The starting design is a 63-residue minibinder against the sensor of an ECF-type sigma factor from a Bacteroidota bacterium.

Target: MKTFKIKTVLLLAFISLSGITFSQPMGPPPKGKQAQRQEKKENIEAMKVAFITSKLDLTPEEAQKFWPVYNQFTEKMHELRKKRRQDEREAKQNFEEMTDKEAEQAIDNDLAVRQKELDLQKEYNTKFKTVLPLKKVAKLYHAEEQFKMVLLKKLKDKPER

Starting design: MEFGFFNDDIYDEIFEKILRERLKEAAEELAKRGSPESRERYEERKKRIKEDVEIFYEMFWDI

Predicted complex (target, then binder):
Amino acid sequence: MKTFKIKTVLLLAFISLSGITFSQPMGPPPKGKQAQRQEKKENIEAMKVAFITSKLDLTPEEAQKFWPVYNQFTEKMHELRKKRRQDEREAKQNFEEMTDKEAEQAIDNDLAVRQKELDLQKEYNTKFKTVLPLKKVAKLYHAEEQFKMVLLKKLKDKPER
Amino acid sequence: MEFGFFNDDIYDEIFEKILRERLKEAAEELAKRGSPESRERYEERKKRIKEDVEIFYEMFWDI
């Protein structure tokens, strides 16, 4: 008989704890502007993944091997493209005050960065061939250009919130 | 003076046109209403338009 009363007391204490939990504040705080910006970038990235997967008709096995390689490629390429855009902005801002020597260096630097972009593309084209059939590697480059058009259409057709 | 030796100006112009059109639409809405609340919404909308165009521009050139 005493064992039954102890079990009843423990059951009531458990219910009381559950009730306390239910009285806690609801939901996380509103997202900050940096978090909202990052979420938008992630949504666009998810759109790209879905679009490329569909356009290349990737099997689950192909997708599992392809995406880590492609993500590594885009990470490295991002740094080169960012550098070239920064260099172009600086050269444009300084152009009227550039000497001929400085202008030559700016042209030579731009060509050097573009060469690095091409070298990286060739390196990863070799790696893509190890994880995809050749015709799907060719489709990748077309799908990338097609997705650029999807982004432009989405920006034109959907107002900001 | 244009220095973009290997620059693709056509896409930069497209993004600039989209930005101008969106900002024009926001300014027209403010002109119709003209209240203090409308001015505050206009400033907020301008900020969002610029952020959206910037994000899409960055993502576009990373492809």

The binder's two helices cradle the target's Leu152 and Leu155. Its second helix also faces the target's Arg37, Lys40, Lys41 and Ile44, and its tail reaches His78 and Arg81. Every structure and effect here is computed, by comparing predicted interfaces, and none is measured. Each candidate modifies the incumbent, the best design so far.

Problem. Is combining Ile14 to Ala, Glu44 to Met, Glu54 to Tyr and Met59 to Ile a gain-of-affinity change? Respectively, these residues graze the target's Leu152, graze Lys33, pair with Arg37, and rest against Lys41 and Ile44.

Solution. No, predicted affinity falls sharply. The binder shifts, Ala14 and Met44 find no steady partner, and Tyr54 meets the target's Met26. Ile59 keeps the old contacts, so the lost Arg37 salt bridge is one suspect.

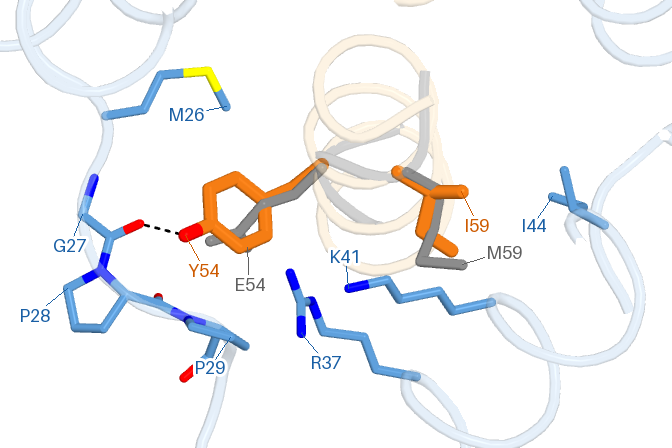
Met59 to Ile and Glu54 to Tyr near the target's Met26, Arg37 and Ile44, with old side chains gray, new ones orange and target residues blue. Only one of the repeated predictions is pictured each time, with dashes for its possible hydrogen bonds; the text counts only contacts that most of the models share.

Problem. Say we engineer Phe15 to Val, Glu54 to Tyr, Met59 to Trp and Trp61 to Gln. Gain, loss or no real change? Phe15 covers the target's Leu152 and Leu155, Glu54 pairs with Arg37, Met59 meets Lys41 and Ile44, and Trp61 lies against Arg85.

Solution. A large predicted loss, with a shifted pose. Trp59 and Gln61 keep their partners, but Val15 scarcely reaches Leu152 and Tyr54 abandons Arg37. Less hydrophobic cover and poorer charge pairing may both contribute.

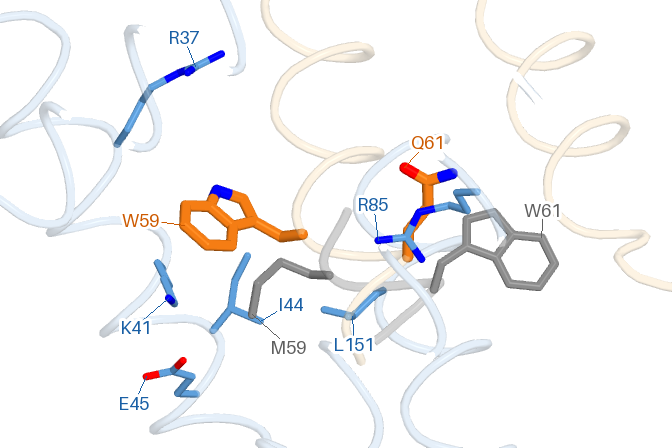
Met59 to Trp and Trp61 to Gln, with the target's Lys41, Ile44 and Arg85.

Problem. Predict the consequence of Phe6 to Leu, Ile49 to Phe, Ile55 to Tyr and Phe60 to His. In order, they contact the target's Asp110, Glu160, Arg37 with Lys40, and Lys148 with Leu152.

Solution. Probably far weaker engagement. The binder cannot be placed reliably, so no contacts explain this. Crowding at 49 and 55, or polar histidine beside Leu152, are possibilities.

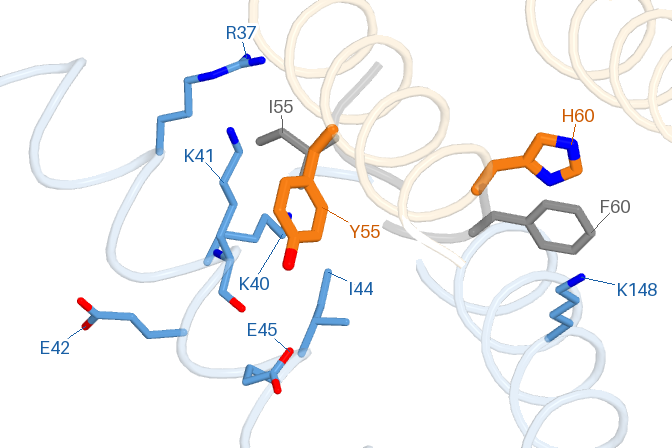
Ile55 to Tyr and Phe60 to His, laid onto the earlier pose, near the target's Arg37, Lys40 and Lys148.

Problem. What's the verdict on Gly4 to Ser, at a binder loop position with no steady target contact?

Solution. Neutral: predicted binding is about the same, and the incumbent stays. Ser4 brushes the target's Arg114 as the pose shifts. The binder's Phe3 leaves Phe95 and Phe6 leaves Asp110, suggesting that these loop contacts matter little.

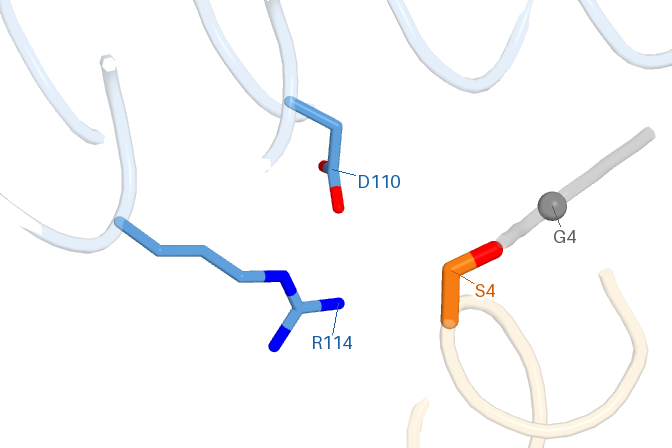
Gly4 to Ser, with the target's Asp110 and Arg114.

Problem. Do Glu2 to Asp, Phe3 to Glu, Arg48 to Gln and Phe56 to Leu raise affinity? Glu2 grazes the target's Lys92, Phe3 touches Ala91 and Phe95, Arg48 meets Glu160 and Arg161, and Phe56 nestles among Ile44, Leu151, Lys154 and Leu155.

Solution. No, they reduce predicted affinity. Asp2 and Glu3 hold nothing steadily, Gln48 turns to hydrogen-bond with the target's Lys40, and Leu56 misses Leu151. Leucine may underfill the ring's space, though its effect is not isolated.

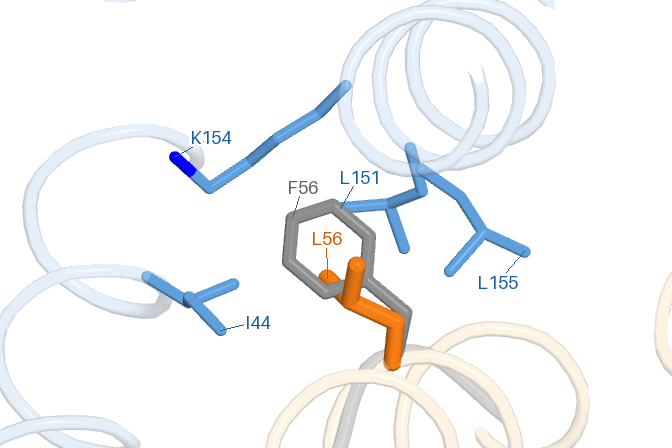
Phe56 to Leu among the target's Ile44, Leu151, Lys154 and Leu155.

Problem. Suppose we introduce Met1 to Leu, Tyr11 to Trp, Phe60 to Tyr and Ile63 to Asp. Gain, loss or neither? Met1 skims the target's Lys92, Tyr11 meets Met149 and Leu152, and Phe60 meets Lys148 and Leu152. Ile63 lies against Glu144, Phe147 and Lys148, its backbone bonded to Arg81.

Solution. A large predicted loss, with no dependable placement. Aspartate beside the target's Phe147 and Glu144 could be costly, but there are no contacts to confirm it.

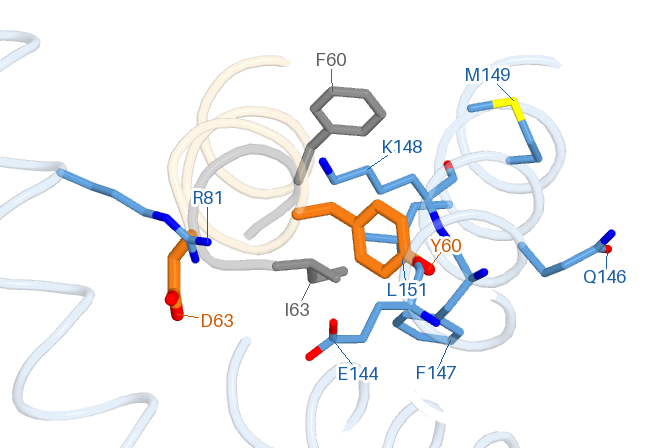
Ile63 to Asp and Phe60 to Tyr, laid onto the earlier pose, near the target's Glu144, Phe147 and Lys148.

Problem. Predict how Met1 to Phe, Glu54 to Trp, Ile55 to Met and Asp62 to Asn affect engagement. Met1 skims the target's Lys92, Glu54 and Ile55 engage Arg37, Ile55 also touches Lys40, and Asp62 hydrogen-bonds to His78 and Arg81.

Solution. Probably weaker engagement. The pose shifts, Phe1 has no steady partner, Trp54 meets the target's Met26, and Met55 lies against Lys40 and Lys41. Asn62 touches His78 but loses its hydrogen bonds. The binder's Glu58 also releases Arg37, so weakened polar anchoring is a likely cause.

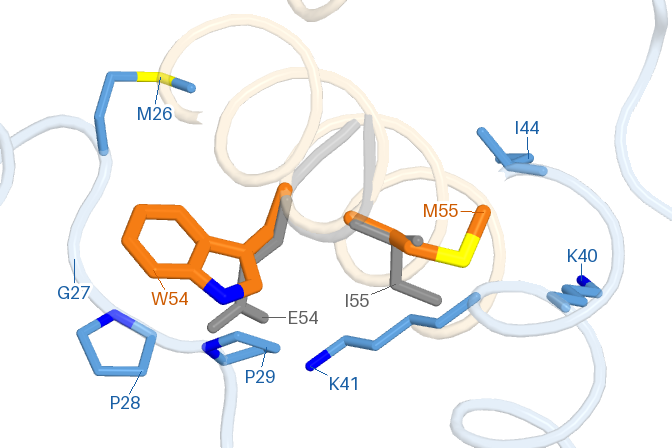
Ile55 to Met and Glu54 to Trp, with the target's Met26, Lys40 and Lys41.

Problem. What's the verdict on Phe56 to Tyr, amid the target's Ile44, Leu151, Lys154 and Leu155?

Solution. Neutral, with expected binding essentially unchanged, so phenylalanine stays. Tyr56 keeps the same neighbours, suggesting that the ring does the work and the hydroxyl is merely tolerated.

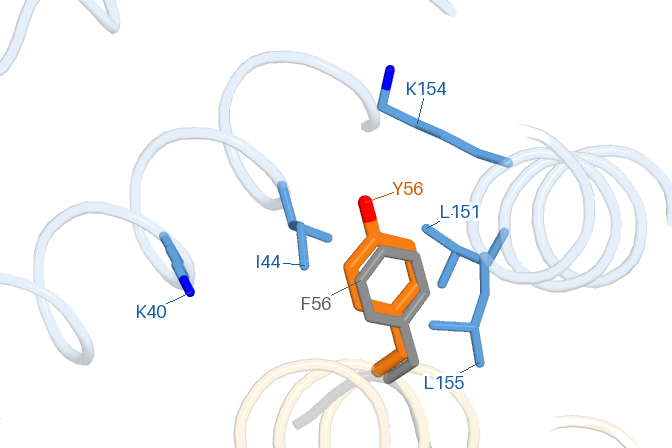
Phe56 to Tyr, with the target's Ile44, Leu151, Lys154 and Leu155.

Problem. Is Glu25 to Arg a gain-of-affinity substitution? This first-helix glutamate has no steady target contact.

Solution. Yes, predicted affinity improves, and this candidate becomes the incumbent. Arg25 hydrogen-bonds to the backbone of the target's Lys156 and Lys158 and forms a salt bridge with Glu160. Its long, positive side chain probably secures the spot where the target's helix ends and leaves carbonyls exposed. Elsewhere, the binder's Glu51 gains a salt bridge with Lys40.

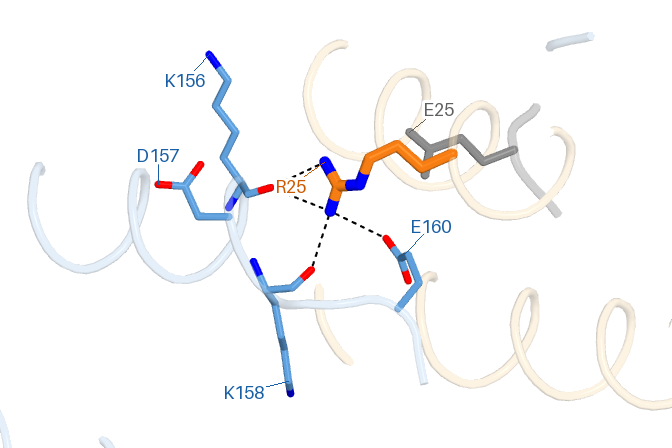
Glu25 to Arg, with the target's Lys156, Asp157, Lys158 and Glu160.

Problem. Say we put Gly4 to Ser into this incumbent, where the glycine still lacks a steady partner. Gain, loss or no real change?

Solution. No real change is predicted, and glycine stays. Ser4 makes no lasting contact either, consistent with a peripheral position.

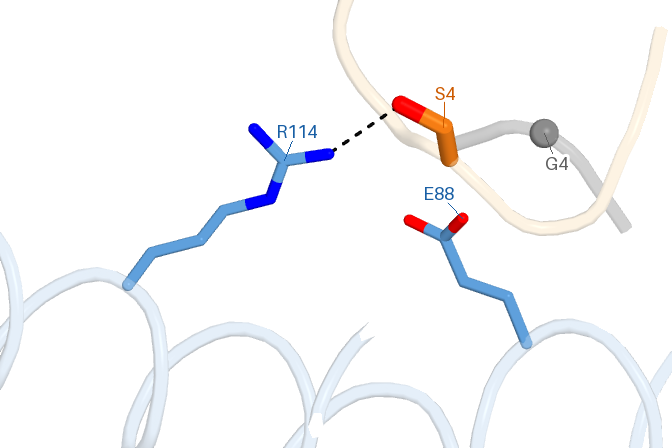
Gly4 to Ser, with the target's Glu88 and Arg114.

Problem. Predict the effect of Ile18 to Val, Glu51 to Tyr, Val53 to Ala and Phe56 to Lys. Ile18, Val53 and Phe56 all touch the target's Leu155, among other neighbours, while Glu51 pairs with Lys40.

Solution. Probably much weaker engagement, and no trustworthy pose emerges. A plausible reading is that smaller side chains uncover Leu155 while lysine brings charge into a hydrophobic site.

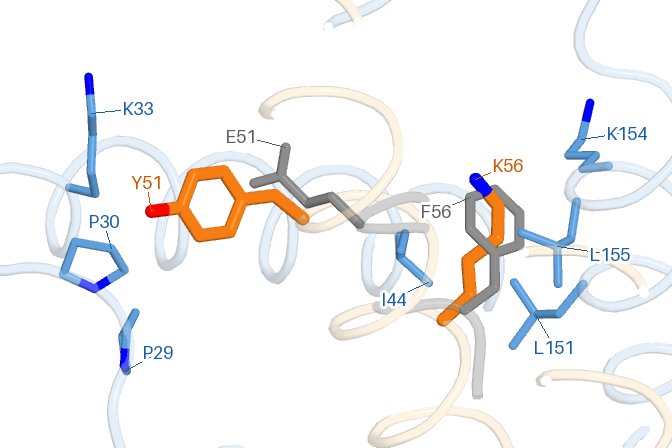
Phe56 to Lys and Glu51 to Tyr, with the target's Lys33, Ile44, Leu151 and Leu155.

Problem. What's the verdict on Ile18 to Ala, Glu51 to Gln, Ile55 to Phe and Phe60 to Met? Their respective target partners are Leu155 with Lys156, Lys40, Arg37 with Lys40, and Lys148 with Leu152.

Solution. Strongly unfavourable, with far weaker predicted binding. Ala18 loses Lys156, Gln51 loses its salt bridge, and Met60 keeps its neighbours. Phe55 spreads onto the target's Lys41 and Ile44, while the binder's Glu58 and Phe56 lose their hold on those residues. The added bulk may displace useful contacts.

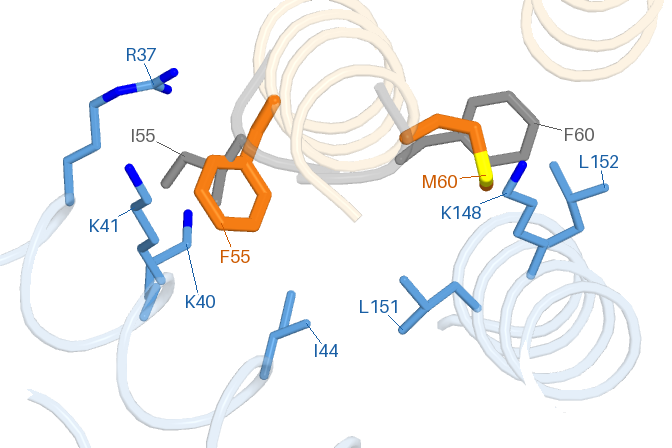
Ile55 to Phe and Phe60 to Met, with the target's Lys41, Ile44, Lys148 and Leu152.

Problem. Does affinity gain from Glu21 to Gly, Arg45 to Lys, Asp52 to Asn and Phe56 to Leu? Glu21 grazes the target's Lys156, Arg45 touches Glu160, Asp52 bridges Lys40 and Lys158, and Phe56 sits among Ile44, Leu151, Lys154 and Leu155.

Solution. No, predicted affinity drops steeply. Lys45 retains Glu160, but Gly21 loses contact, neutral Asn52 gives up the salt bridges, and Leu56 misses Lys154. The lost charge probably matters, and glycine may also loosen the first helix.

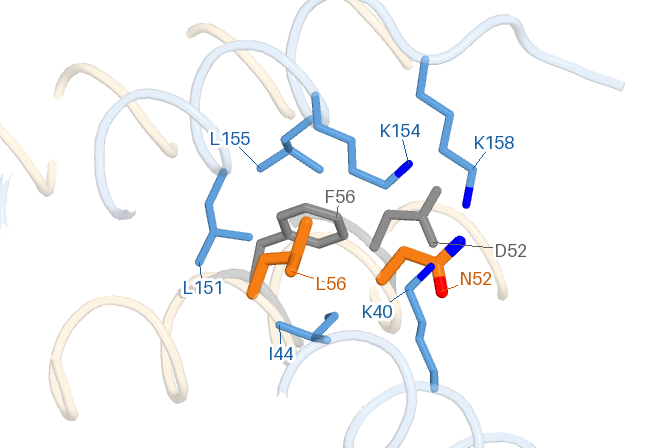
Phe56 to Leu and Asp52 to Asn, with the target's Lys40, Lys154, Leu155 and Lys158.

Problem. Say we build in Glu51 to Arg, Glu58 to Pro, Phe60 to Glu and Asp62 to Asn. Gain, loss or neither? Glu51 pairs with the target's Lys40, Glu58 with Arg37 and Lys41, Phe60 meets Lys148 and Leu152, and Asp62 bonds to His78.

Solution. A large predicted loss, in a different pose. Arg51 faces the like charge of the target's Arg37, Pro58 skims His78, Glu60 pairs with Lys82, and Asn62 meets Arg89. Reversed charge, a helix-breaking proline and a lost hydrophobic contact could each undermine the original fit.

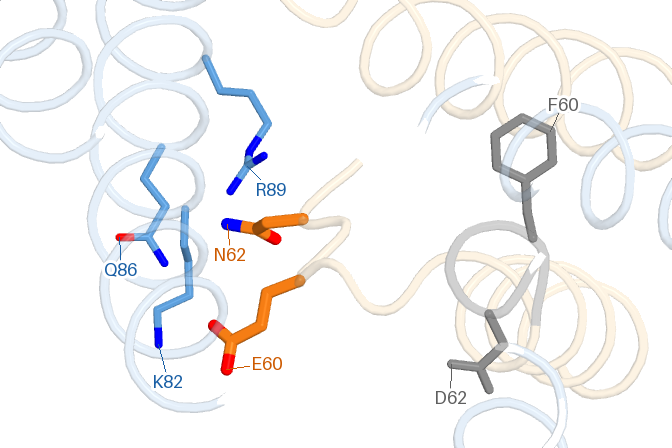
Phe60 to Glu and Asp62 to Asn, with the target's Lys82, Gln86 and Arg89.

Problem. Predict the consequence of Glu2 to Pro, at a loop position now without steady target contact.

Solution. Probably no change in engagement, so the incumbent stands. Pro2 only brushes the target's Arg114, and this end of the binder seems to contribute little.

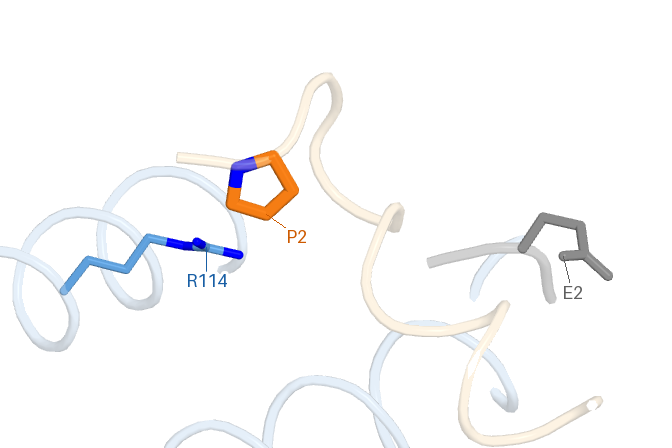
Glu2 to Pro, with the target's Arg114.

Problem. What's the verdict on Glu29 to Leu, Arg48 to Glu, Tyr57 to Arg and Phe60 to Ile? Glu29 has no steady partner, Arg48 grazes the target's Arg161, Tyr57 hydrogen-bonds to Arg85, and Phe60 meets Lys148 and Leu152.

Solution. Favourable: predicted binding improves, and all these substitutions pass into the new incumbent. Leu29 settles against the target's Glu160 and Arg161, Glu48 forms a salt bridge with Arg161, and Ile60 adds Leu151 to its neighbours. These gains may outweigh placing Arg57 near the positive Arg85, though no substitution can be credited alone.

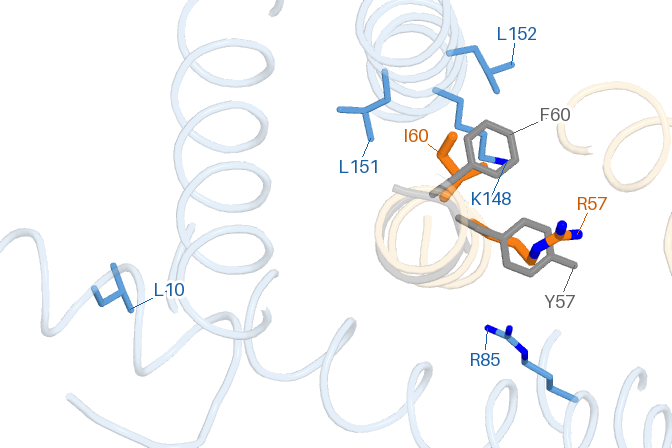
Phe60 to Ile and Tyr57 to Arg, with the target's Arg85, Lys148, Leu151 and Leu152.

Problem. Do Asn7 to Ser, Asp52 to Glu, Phe56 to Tyr and Ile63 to Met improve affinity? Asn7 has no steady partner, Asp52 bridges the target's Lys40 and Lys158, and Phe56 occupies the site by Leu155. Ile63 touches the target's Lys48, Glu144, Phe147 and Lys148.

Solution. No, predicted affinity is about unchanged, and the incumbent remains. Ser7 grazes the target's Glu88, Glu52 keeps the Lys158 bridge, Tyr56 stays by Leu155, and Met63 holds Phe147 and Lys148 while adding Leu151. Preserving charge and hydrophobic character probably explains the tolerance.

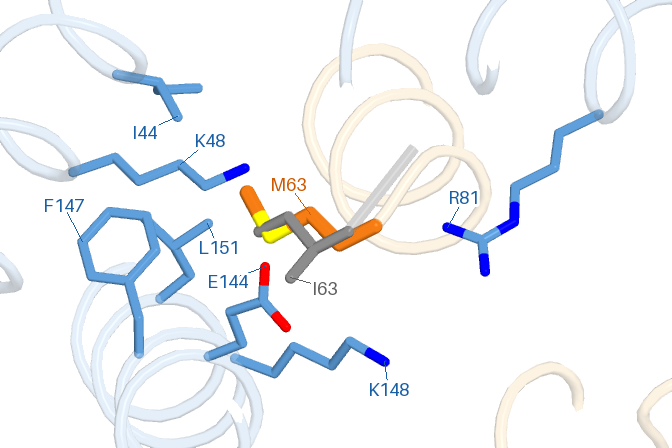
Ile63 to Met, with the target's Arg81, Phe147, Lys148 and Leu151.

The best design overall carries Glu25 to Arg, Glu29 to Leu, Arg48 to Glu, Tyr57 to Arg and Phe60 to Ile. Its interface is confidently modelled, and it is predicted to bind far better than the start.

Final design: MEFGFFNDDIYDEIFEKILRERLKRAAELLAKRGSPESRERYEERKKEIKEDVEIFREMIWDI

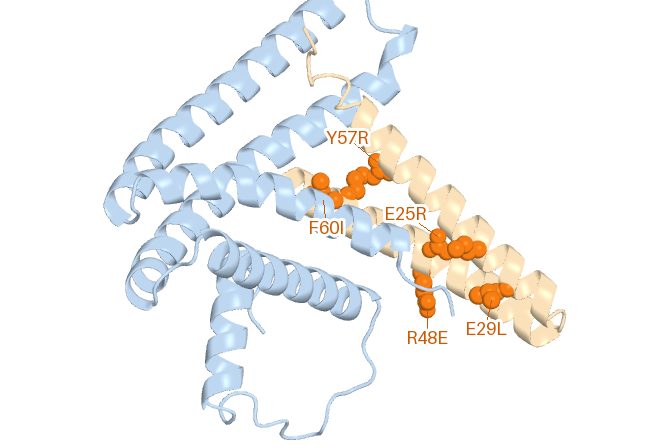
The final complex, with the target pale blue, the binder pale orange and substituted side chains as orange spheres.

The predictions favor hydrophobic cover for the target's Ile44, Phe147, Leu151, Leu152 and Leu155, supplied by the binder's Phe15, Ile18, Val53, an aromatic ring at 56, isoleucine at 60, and isoleucine or methionine at 63. They favor acids at binder positions 51, 52, 54 and 58 near the target's Arg37, Lys40, Lys41 and Lys158, with Asp62 at His78. At the target's C-terminal end, Arg25 has the clearest individual support, accompanied by Leu29 and Glu48 against Arg161. The binder's N-terminal loop appears to offer little. The changes to avoid, judging from candidates with several substitutions, are shrinking the side chains around Leu155, putting charge into hydrophobic sites, adding bulk at 55, and removing the second helix's acids that face the basic patch.